User: Which surface does this antibody Fv cover on its target, a DUF951 domain-containing protein from Chloroflexota?

Target: MSDIRVSRSKGPVALYLDDIVVLRKPHPCGGDTWRIVRLGADIGLRCVTCSRRVLVARASVERDIKRFVERGPLAPAD

Starting Fv: VH: QVQLQQPGAELVRPGASVKLSCKASGYTFTDYAINWFKQRPDQGLEWIGRIITEDGLTHYNQKFKDKAILTVDRSSSTAYMQLSSLTSEDSAVYYCTRDHTKKRYRIGLDYWGQGTSVTVSS VL: DVVMTQTPLSLPVSLGDQASISCRSSQTSETGRLKFYLHWYLQKPGQSPKLLIYKASNRYSGVPDRFSGSGSGTDFTLKISRVEAEDLGVYFCSQSYDLPYTFGGGTKLEIK

Backbone model:
Amino acid sequence: MSDIRVSRSKGPVALYLDDIVVLRKPHPCGGDTWRIVRLGADIGLRCVTCSRRVLVARASVERDIKRFVERGPLAPAD
Amino acid sequence: QVQLQQPGAELVRPGASVKLSCKASGYTFTDYAINWFKQRPDQGLEWIGRIITEDGLTHYNQKFKDKAILTVDRSSSTAYMQLSSLTSEDSAVYYCTRDHTKKRYRIGLDYWGQGTSVTVSS
Amino acid sequence: DVVMTQTPLSLPVSLGDQASISCRSSQTSETGRLKFYLHWYLQKPGQSPKLLIYKASNRYSGVPDRFSGSGSGTDFTLKISRVEAEDLGVYFCSQSYDLPYTFGGGTKLEIK
């Protein structure tokens, strides 16, 4: 009974313009994949499927990222 | 040696379906997406869609969403595209190509299959 | 869809000439970073496309230094400083910023 370490939180992942992310919560259009188009206290996201744009609190985005499909071009290498 | 192997030709009847293969070798298959393109004489290259090989996530050109289904078999490092309800407009060369999804930046479509010529004839 | 417009459609040259091919995007990116998604390919007769230039200006591995790319905003250029016979074929620019990915209509480089 020692699996709680598997879900241990990591420090916040840096976000960069043009990151492509999959979010845990579904979008009403059925798409789950978004481009980061604005950074700040609120994150601007554009759905890659329907092009809808939303603003979401940074903390919510950071919790909700299931994975990165692609990192933006100015994200650090490695 | 990175390779994407495609069959050279497929002859099919109108109304049928065909499943095109793209067998990858020489690299870690799950590090790259597979993109598919259609090329007809005088019409250039059209992007059909891509599949993220690690988890099967797909994105389609809206023009092809009812025409093409993209899948992968990770155990054989093979991507597939099924084309349905074939007509003469589907006669073309179809390419698969890889696109790195795990690097911090993209470098374009660096390896392409040789293409499969699909001929739809009655 | 982002439309990529190439000019000229046909570019007849003599060997050793300089060649210049233009690619214009119908839209800029939301973040002003379209150049990072702008690539150039060469397709020789009977072959699949081959990557030449990525991110507007970076030569892909094995591409001779007579090829150079430049541009920003919506306007991009591919130059070949001294055309050789192996350079003949159709050149395409492409964008991978927005779905669907799109290619220009091509520029055929041929001997006049």

Model: It covers strands bearing charged and hydrophobic side chains, neighboring loops and the proline-rich C-terminal tail. All structures and binding changes here are computed, with no measurement to confirm them. Numbering runs sequentially along each chain.

User: What does light-chain Y97W do?

Model: It is predicted to diminish binding. In CDR-L3, tryptophan keeps tyrosine's packing and backbone hydrogen bond with target Arg35 and adds a hydrogen bond to target Asp18. However, light-chain Glu30 stops packing against target Arg46, which may offset that gain. The starting design remains the current lead.

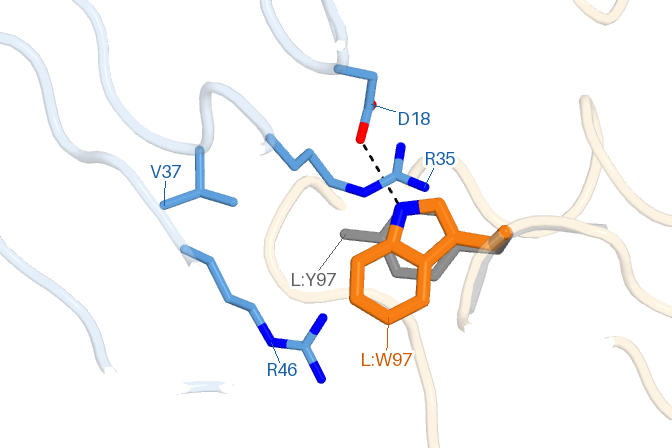
Light-chain Y97W (old side chain gray, new orange) with target Asp18, Arg35 and Arg46 (blue). These views use one predicted model apiece and draw its polar contacts as dashes; the text follows the consensus of the predictions, so the two can differ.

User: And heavy-chain I52W with light-chain R33V?

Model: This step is predicted to be neutral and is not kept. In CDR-H2, tryptophan rests against target Val69, which isoleucine only grazes. In CDR-L1, valine trades arginine's contacts with target Leu17 and Leu74 for Pro73.

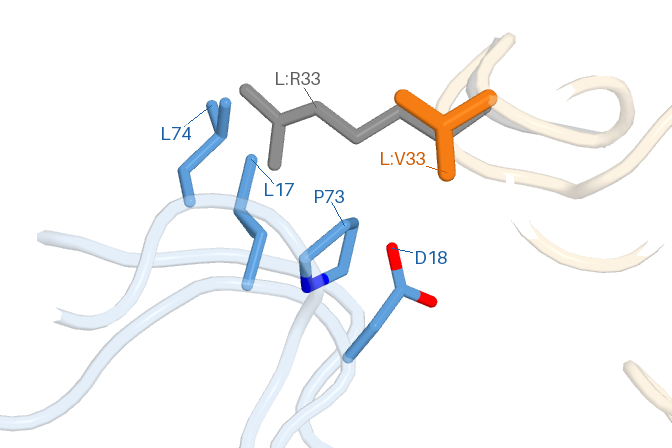
Light-chain R33V near target Leu17, Pro73 and Leu74.

User: What about light-chain F36H, Y97W and L99Y?

Model: The trio outperforms the start in silico and becomes the current lead. Light-chain His36 keeps target Pro73 but releases Leu74, the tryptophan again bonds to target Asp18, and tyrosine covers target Val48 as leucine does. The heavy chain gains contacts with target Arg67, Val69 and Asp78. Since Y97W alone underperforms, the benefit presumably requires one or both companions.

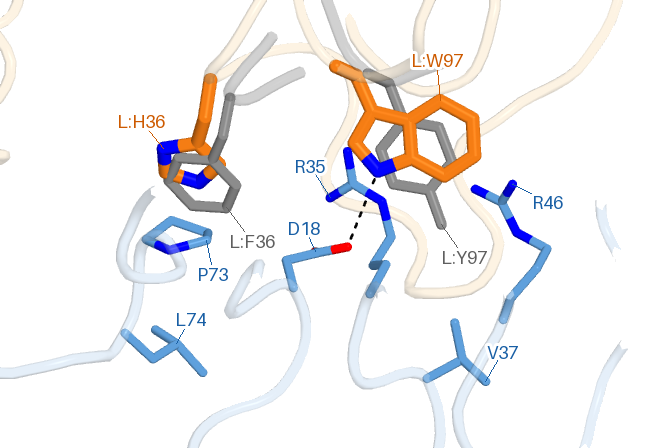
Light-chain Y97W and F36H with target Asp18, Arg35, Pro73 and Leu74.

User: How about heavy-chain L57F with light-chain H36R and D98V?

Model: That scores far below the current lead, with no reliable binding pose. The replaced residues touch target Arg67, Pro73 and Arg46, respectively. Valine cannot form aspartate's salt bridge to Arg46, but any of the three mutations could be responsible.

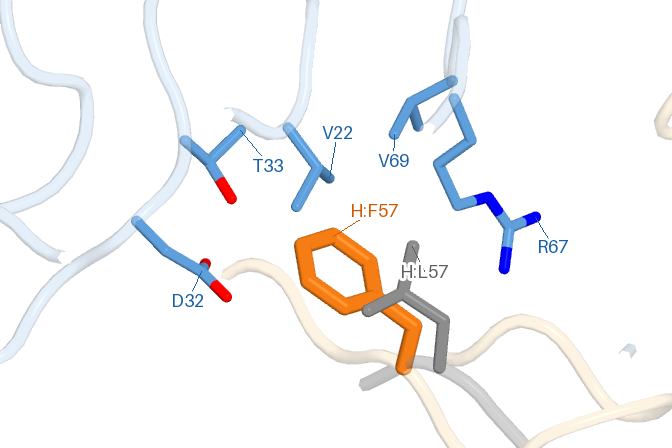
Heavy-chain L57F near target Val22, Arg67 and Val69.

User: Heavy-chain I52F and T53P?

Model: Predicted binding is about the same, so neither is kept. Phenylalanine settles against target Val69, while heavy-chain position 53 makes no lasting contact either way. Heavy-chain Lys102 and Lys103 lose contacts with the target's tail, perhaps cancelling the gain.

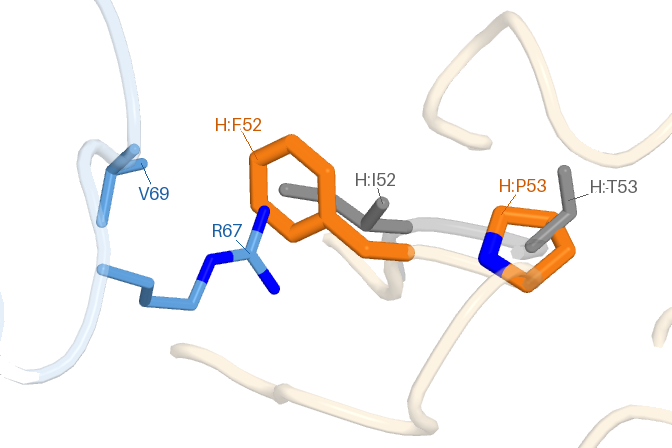
Heavy-chain I52F and T53P beside target Arg67 and Val69.

User: What if heavy-chain I52F accompanies light-chain R33N?

Model: The pair scores level with the current lead, which stays. Asparagine keeps target Pro73 and exchanges Leu74 packing for a hydrogen bond to Asp18. Phenylalanine again meets target Val69, and the same lysine contacts disappear.

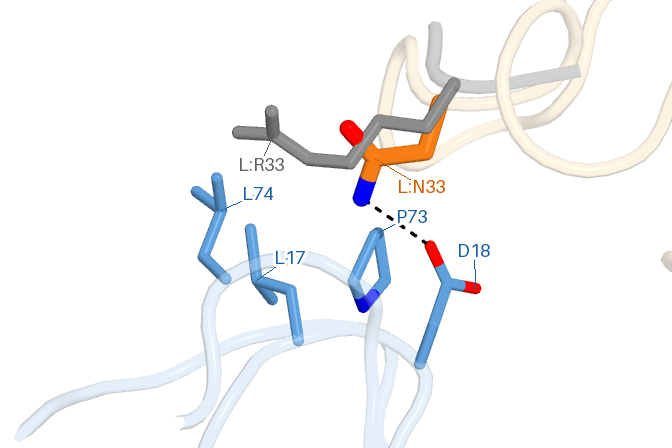
Light-chain R33N with target Asp18, Pro73 and Leu74.

User: And heavy-chain R106Q with light-chain Y101L?

Model: This is a far poorer predicted binder. Heavy-chain Arg106, in CDR-H3, forms a salt bridge with target Glu70, which light-chain Tyr101 just brushes. Neither replacement holds the target steadily. Losing the charge pair is a plausible cause, though it is not isolated.

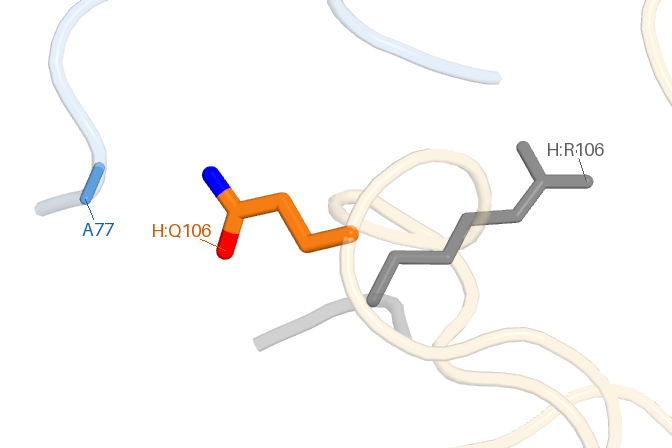
Heavy-chain R106Q near target Ala77, with the old binder overlaid on the new pose.

User: What does heavy-chain I52F do alone?

Model: It is predicted to be neutral, leaving the current lead unchanged. The larger ring presses against target Arg67 and Val69, but the heavy-chain lysines lose contacts with target Gly72, Pro73 and Asp78. Closer packing here seems to cost contact elsewhere.

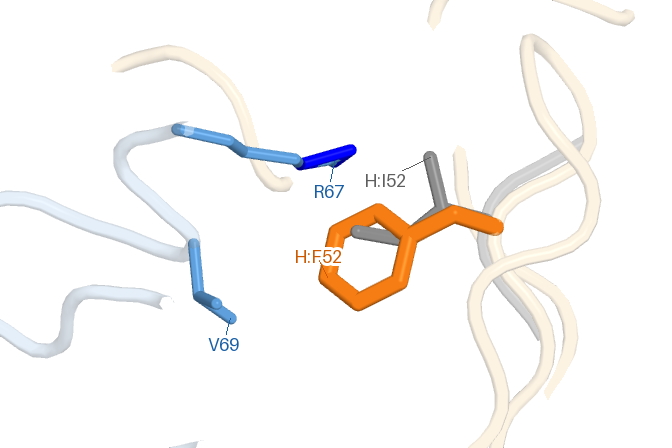
Heavy-chain I52F beside target Arg67 and Val69.

User: Heavy-chain H59N with light-chain E30L?

Model: Together they are predicted to diminish binding sharply, and no dependable pose emerges. In the current lead, heavy-chain His59 hydrogen-bonds to target Thr33 and touches Val69, while light-chain Glu30 pairs with target Arg46 and Arg53. Asparagine lacks the ring and leucine the charge, so either loss could matter.

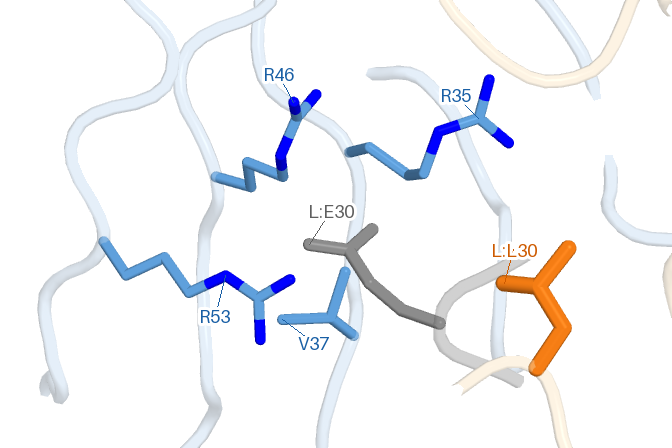
Light-chain E30L near target Val37, Arg46 and Arg53.

User: How do heavy-chain D55A and L57R fare with light-chain D98Y?

Model: They underperform severely in silico, leaving the pose uncertain. Both aspartates form salt bridges in the current lead, to target Arg67 and Arg46 respectively. Removing them while putting arginine where leucine touches target Arg67 probably spoils the charge match.

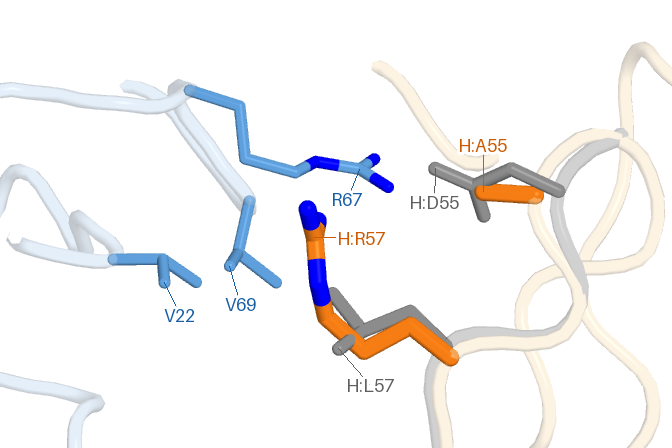
Heavy-chain L57R and D55A, overlaid on the earlier pose, near target Val22, Arg67 and Val69.

User: What about light-chain Y99W?

Model: It scores below the current lead. Tryptophan retains target Val48 and also reaches Thr33, which loses its hydrogen bond with heavy-chain His59. The bulkier ring may disturb that neighboring interaction.

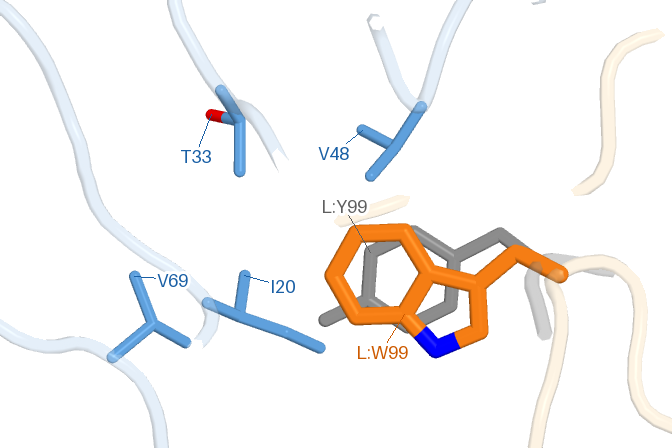
Light-chain Y99W with target Thr33 and Val48.

User: And heavy-chain R50L?

Model: The mutation is predicted to be strongly deleterious, with no trustworthy pose. This CDR-H2 arginine only skims target Val69, so its direct contacts do not explain the result. It might support the surrounding loops.

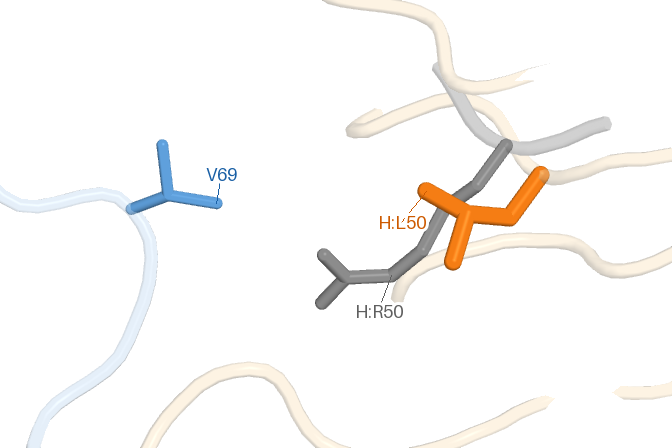
Heavy-chain R50L near target Val69.

User: What happens with heavy-chain I52F and light-chain K35N?

Model: This step is predicted to boost binding, and both mutations join the current lead. Phenylalanine meets target Val69, while neither residue at light-chain position 35, in CDR-L1, has a steady target contact. Heavy-chain Glu54 gains a salt bridge to target Arg5, and light-chain Glu30 now lies against target Asp18. Because I52F alone is neutral, K35N appears to make the difference, perhaps by removing positive charge facing an arginine-rich target.

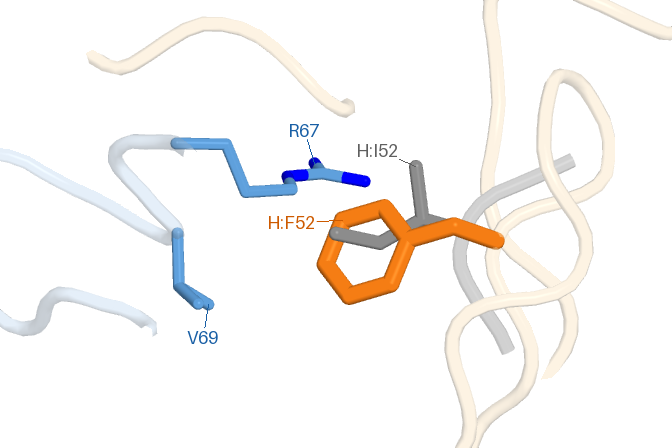
Heavy-chain I52F with target Arg67 and Val69.

User: Heavy-chain F52L with light-chain E30D and W97H?

Model: The result is a poorer predicted binder. Leucine still touches target Val69, and histidine preserves the hydrogen bonds to target Asp18 and Arg35. Light-chain Asp30 leaves target Asp18 for salt bridges with Arg46 and Arg53. That looks favorable, but smaller side chains, or the lost heavy-chain contacts with target Arg5 and Val22, may outweigh it.

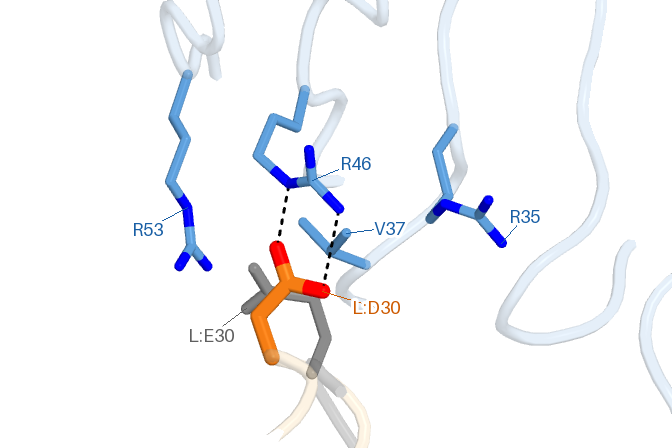
Light-chain E30D near target Arg46 and Arg53, with the old binder overlaid on the new pose.

User: What does heavy-chain D99S do?

Model: It is predicted to be beneficial and enters the current lead. Neither side chain at this CDR-H3 position steadily touches the target. Nearby, heavy-chain Lys103 gains a hydrogen bond to the backbone of target Pro73, and the backbones of heavy-chain Lys103 and Arg104 bond to target Asp78, although the bridge to target Arg5 disappears. Serine may let the loop fit the tail better.

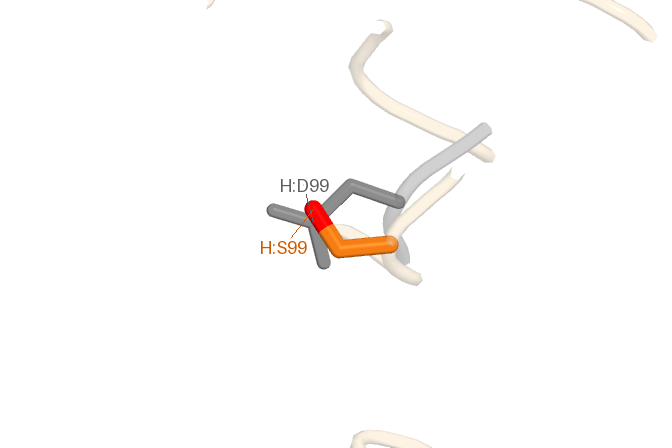
Heavy-chain D99S, with no target residue close enough to draw.

User: And heavy-chain E54D with light-chain Y99L?

Model: The pair underperforms in silico. Aspartate gains a salt bridge to target Arg67 where glutamate has no steady partner, and leucine keeps target Val48. However, heavy-chain His59 loses packing with target Val69, as does light-chain Trp97 with target Asp18.

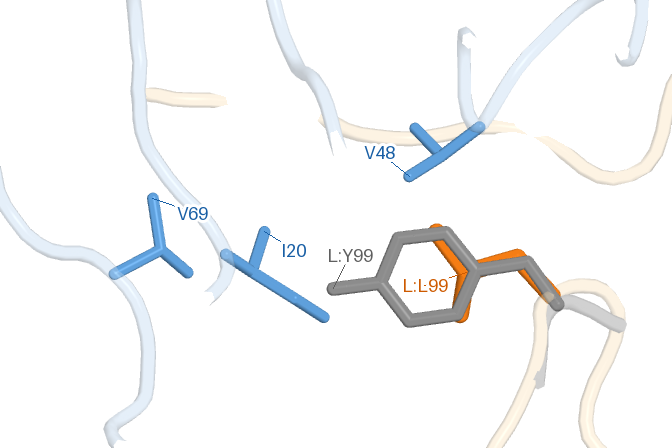
Light-chain Y99L near target Ile20, Val48 and Val69.

User: How about heavy-chain E54M with light-chain D98N?

Model: It scores about even and is not kept. Methionine, like glutamate, finds no steady partner. Asparagine replaces salt bridges to target Arg35 and Arg46 with a hydrogen bond to Arg46. Light-chain Glu30 picks up a bridge to that arginine, possibly compensating.

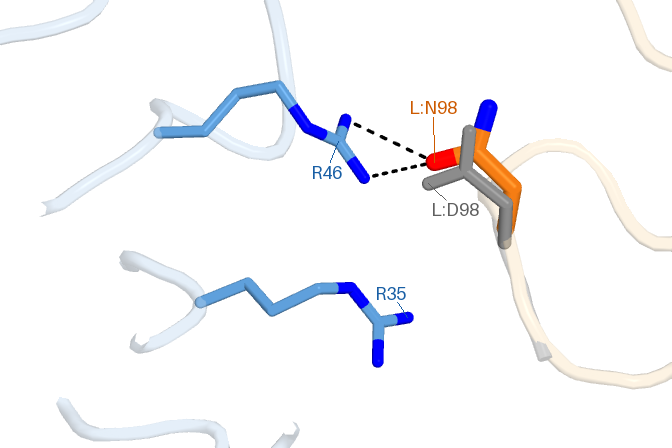
Light-chain D98N with target Arg35 and Arg46.

User: And light-chain Y99L alone?

Model: It scores far below the current lead. Leucine still touches target Val48, but heavy-chain packing against target Arg67, Val69 and Pro73 is reduced. Tyrosine may therefore help seat both chains. The milder decline alongside heavy-chain E54D suggests that aspartate partly compensates.

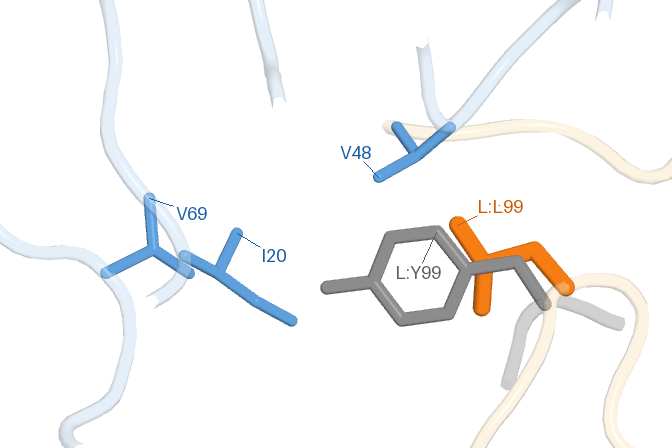
Light-chain Y99L beside target Ile20, Val48 and Val69.

User: Which design is best overall?

Model: The one carrying heavy-chain I52F and D99S with light-chain K35N, F36H, Y97W and L99Y. It scores far above the start, with a confidently modelled interface.

Final Fv: VH: QVQLQQPGAELVRPGASVKLSCKASGYTFTDYAINWFKQRPDQGLEWIGRIFTEDGLTHYNQKFKDKAILTVDRSSSTAYMQLSSLTSEDSAVYYCTRSHTKKRYRIGLDYWGQGTSVTVSS VL: DVVMTQTPLSLPVSLGDQASISCRSSQTSETGRLNHYLHWYLQKPGQSPKLLIYKASNRYSGVPDRFSGSGSGTDFTLKISRVEAEDLGVYFCSQSWDYPYTFGGGTKLEIK

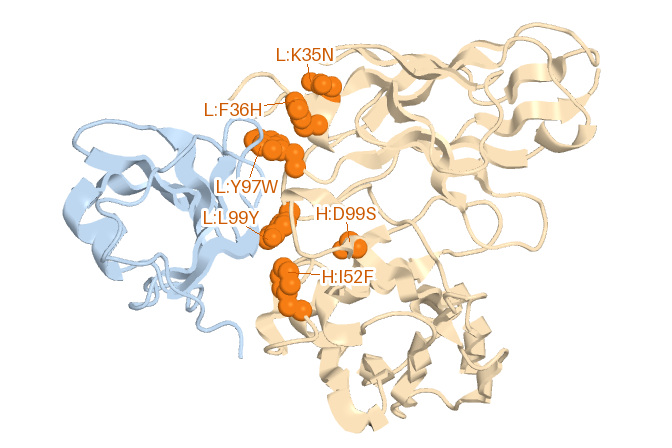
The final complex, target pale blue and binder pale orange, with mutated side chains as orange spheres.

User: What does this target want from a binder?

Model: The predictions favor matched charges: heavy-chain Asp55 opposite target Arg67, heavy-chain Arg106 opposite target Glu70, and light-chain Asp98 by target Arg35 and Arg46, where asparagine also seems tolerated.

They favor rings at heavy-chain His59 against target Thr33, light-chain Tyr99 on target Val48 and, in combination only, light-chain Trp97 by target Asp18 and Arg35. Away from direct contact, small uncharged polar residues suit heavy-chain position 99 and apparently light-chain position 35. Heavy-chain position 52 and light-chain position 33 accept several side chains.

They disfavor leucine or tryptophan at light-chain position 99, leucine replacing heavy-chain Arg50, and combinations that put hydrophobic residues in place of the acids paired with the target's arginines.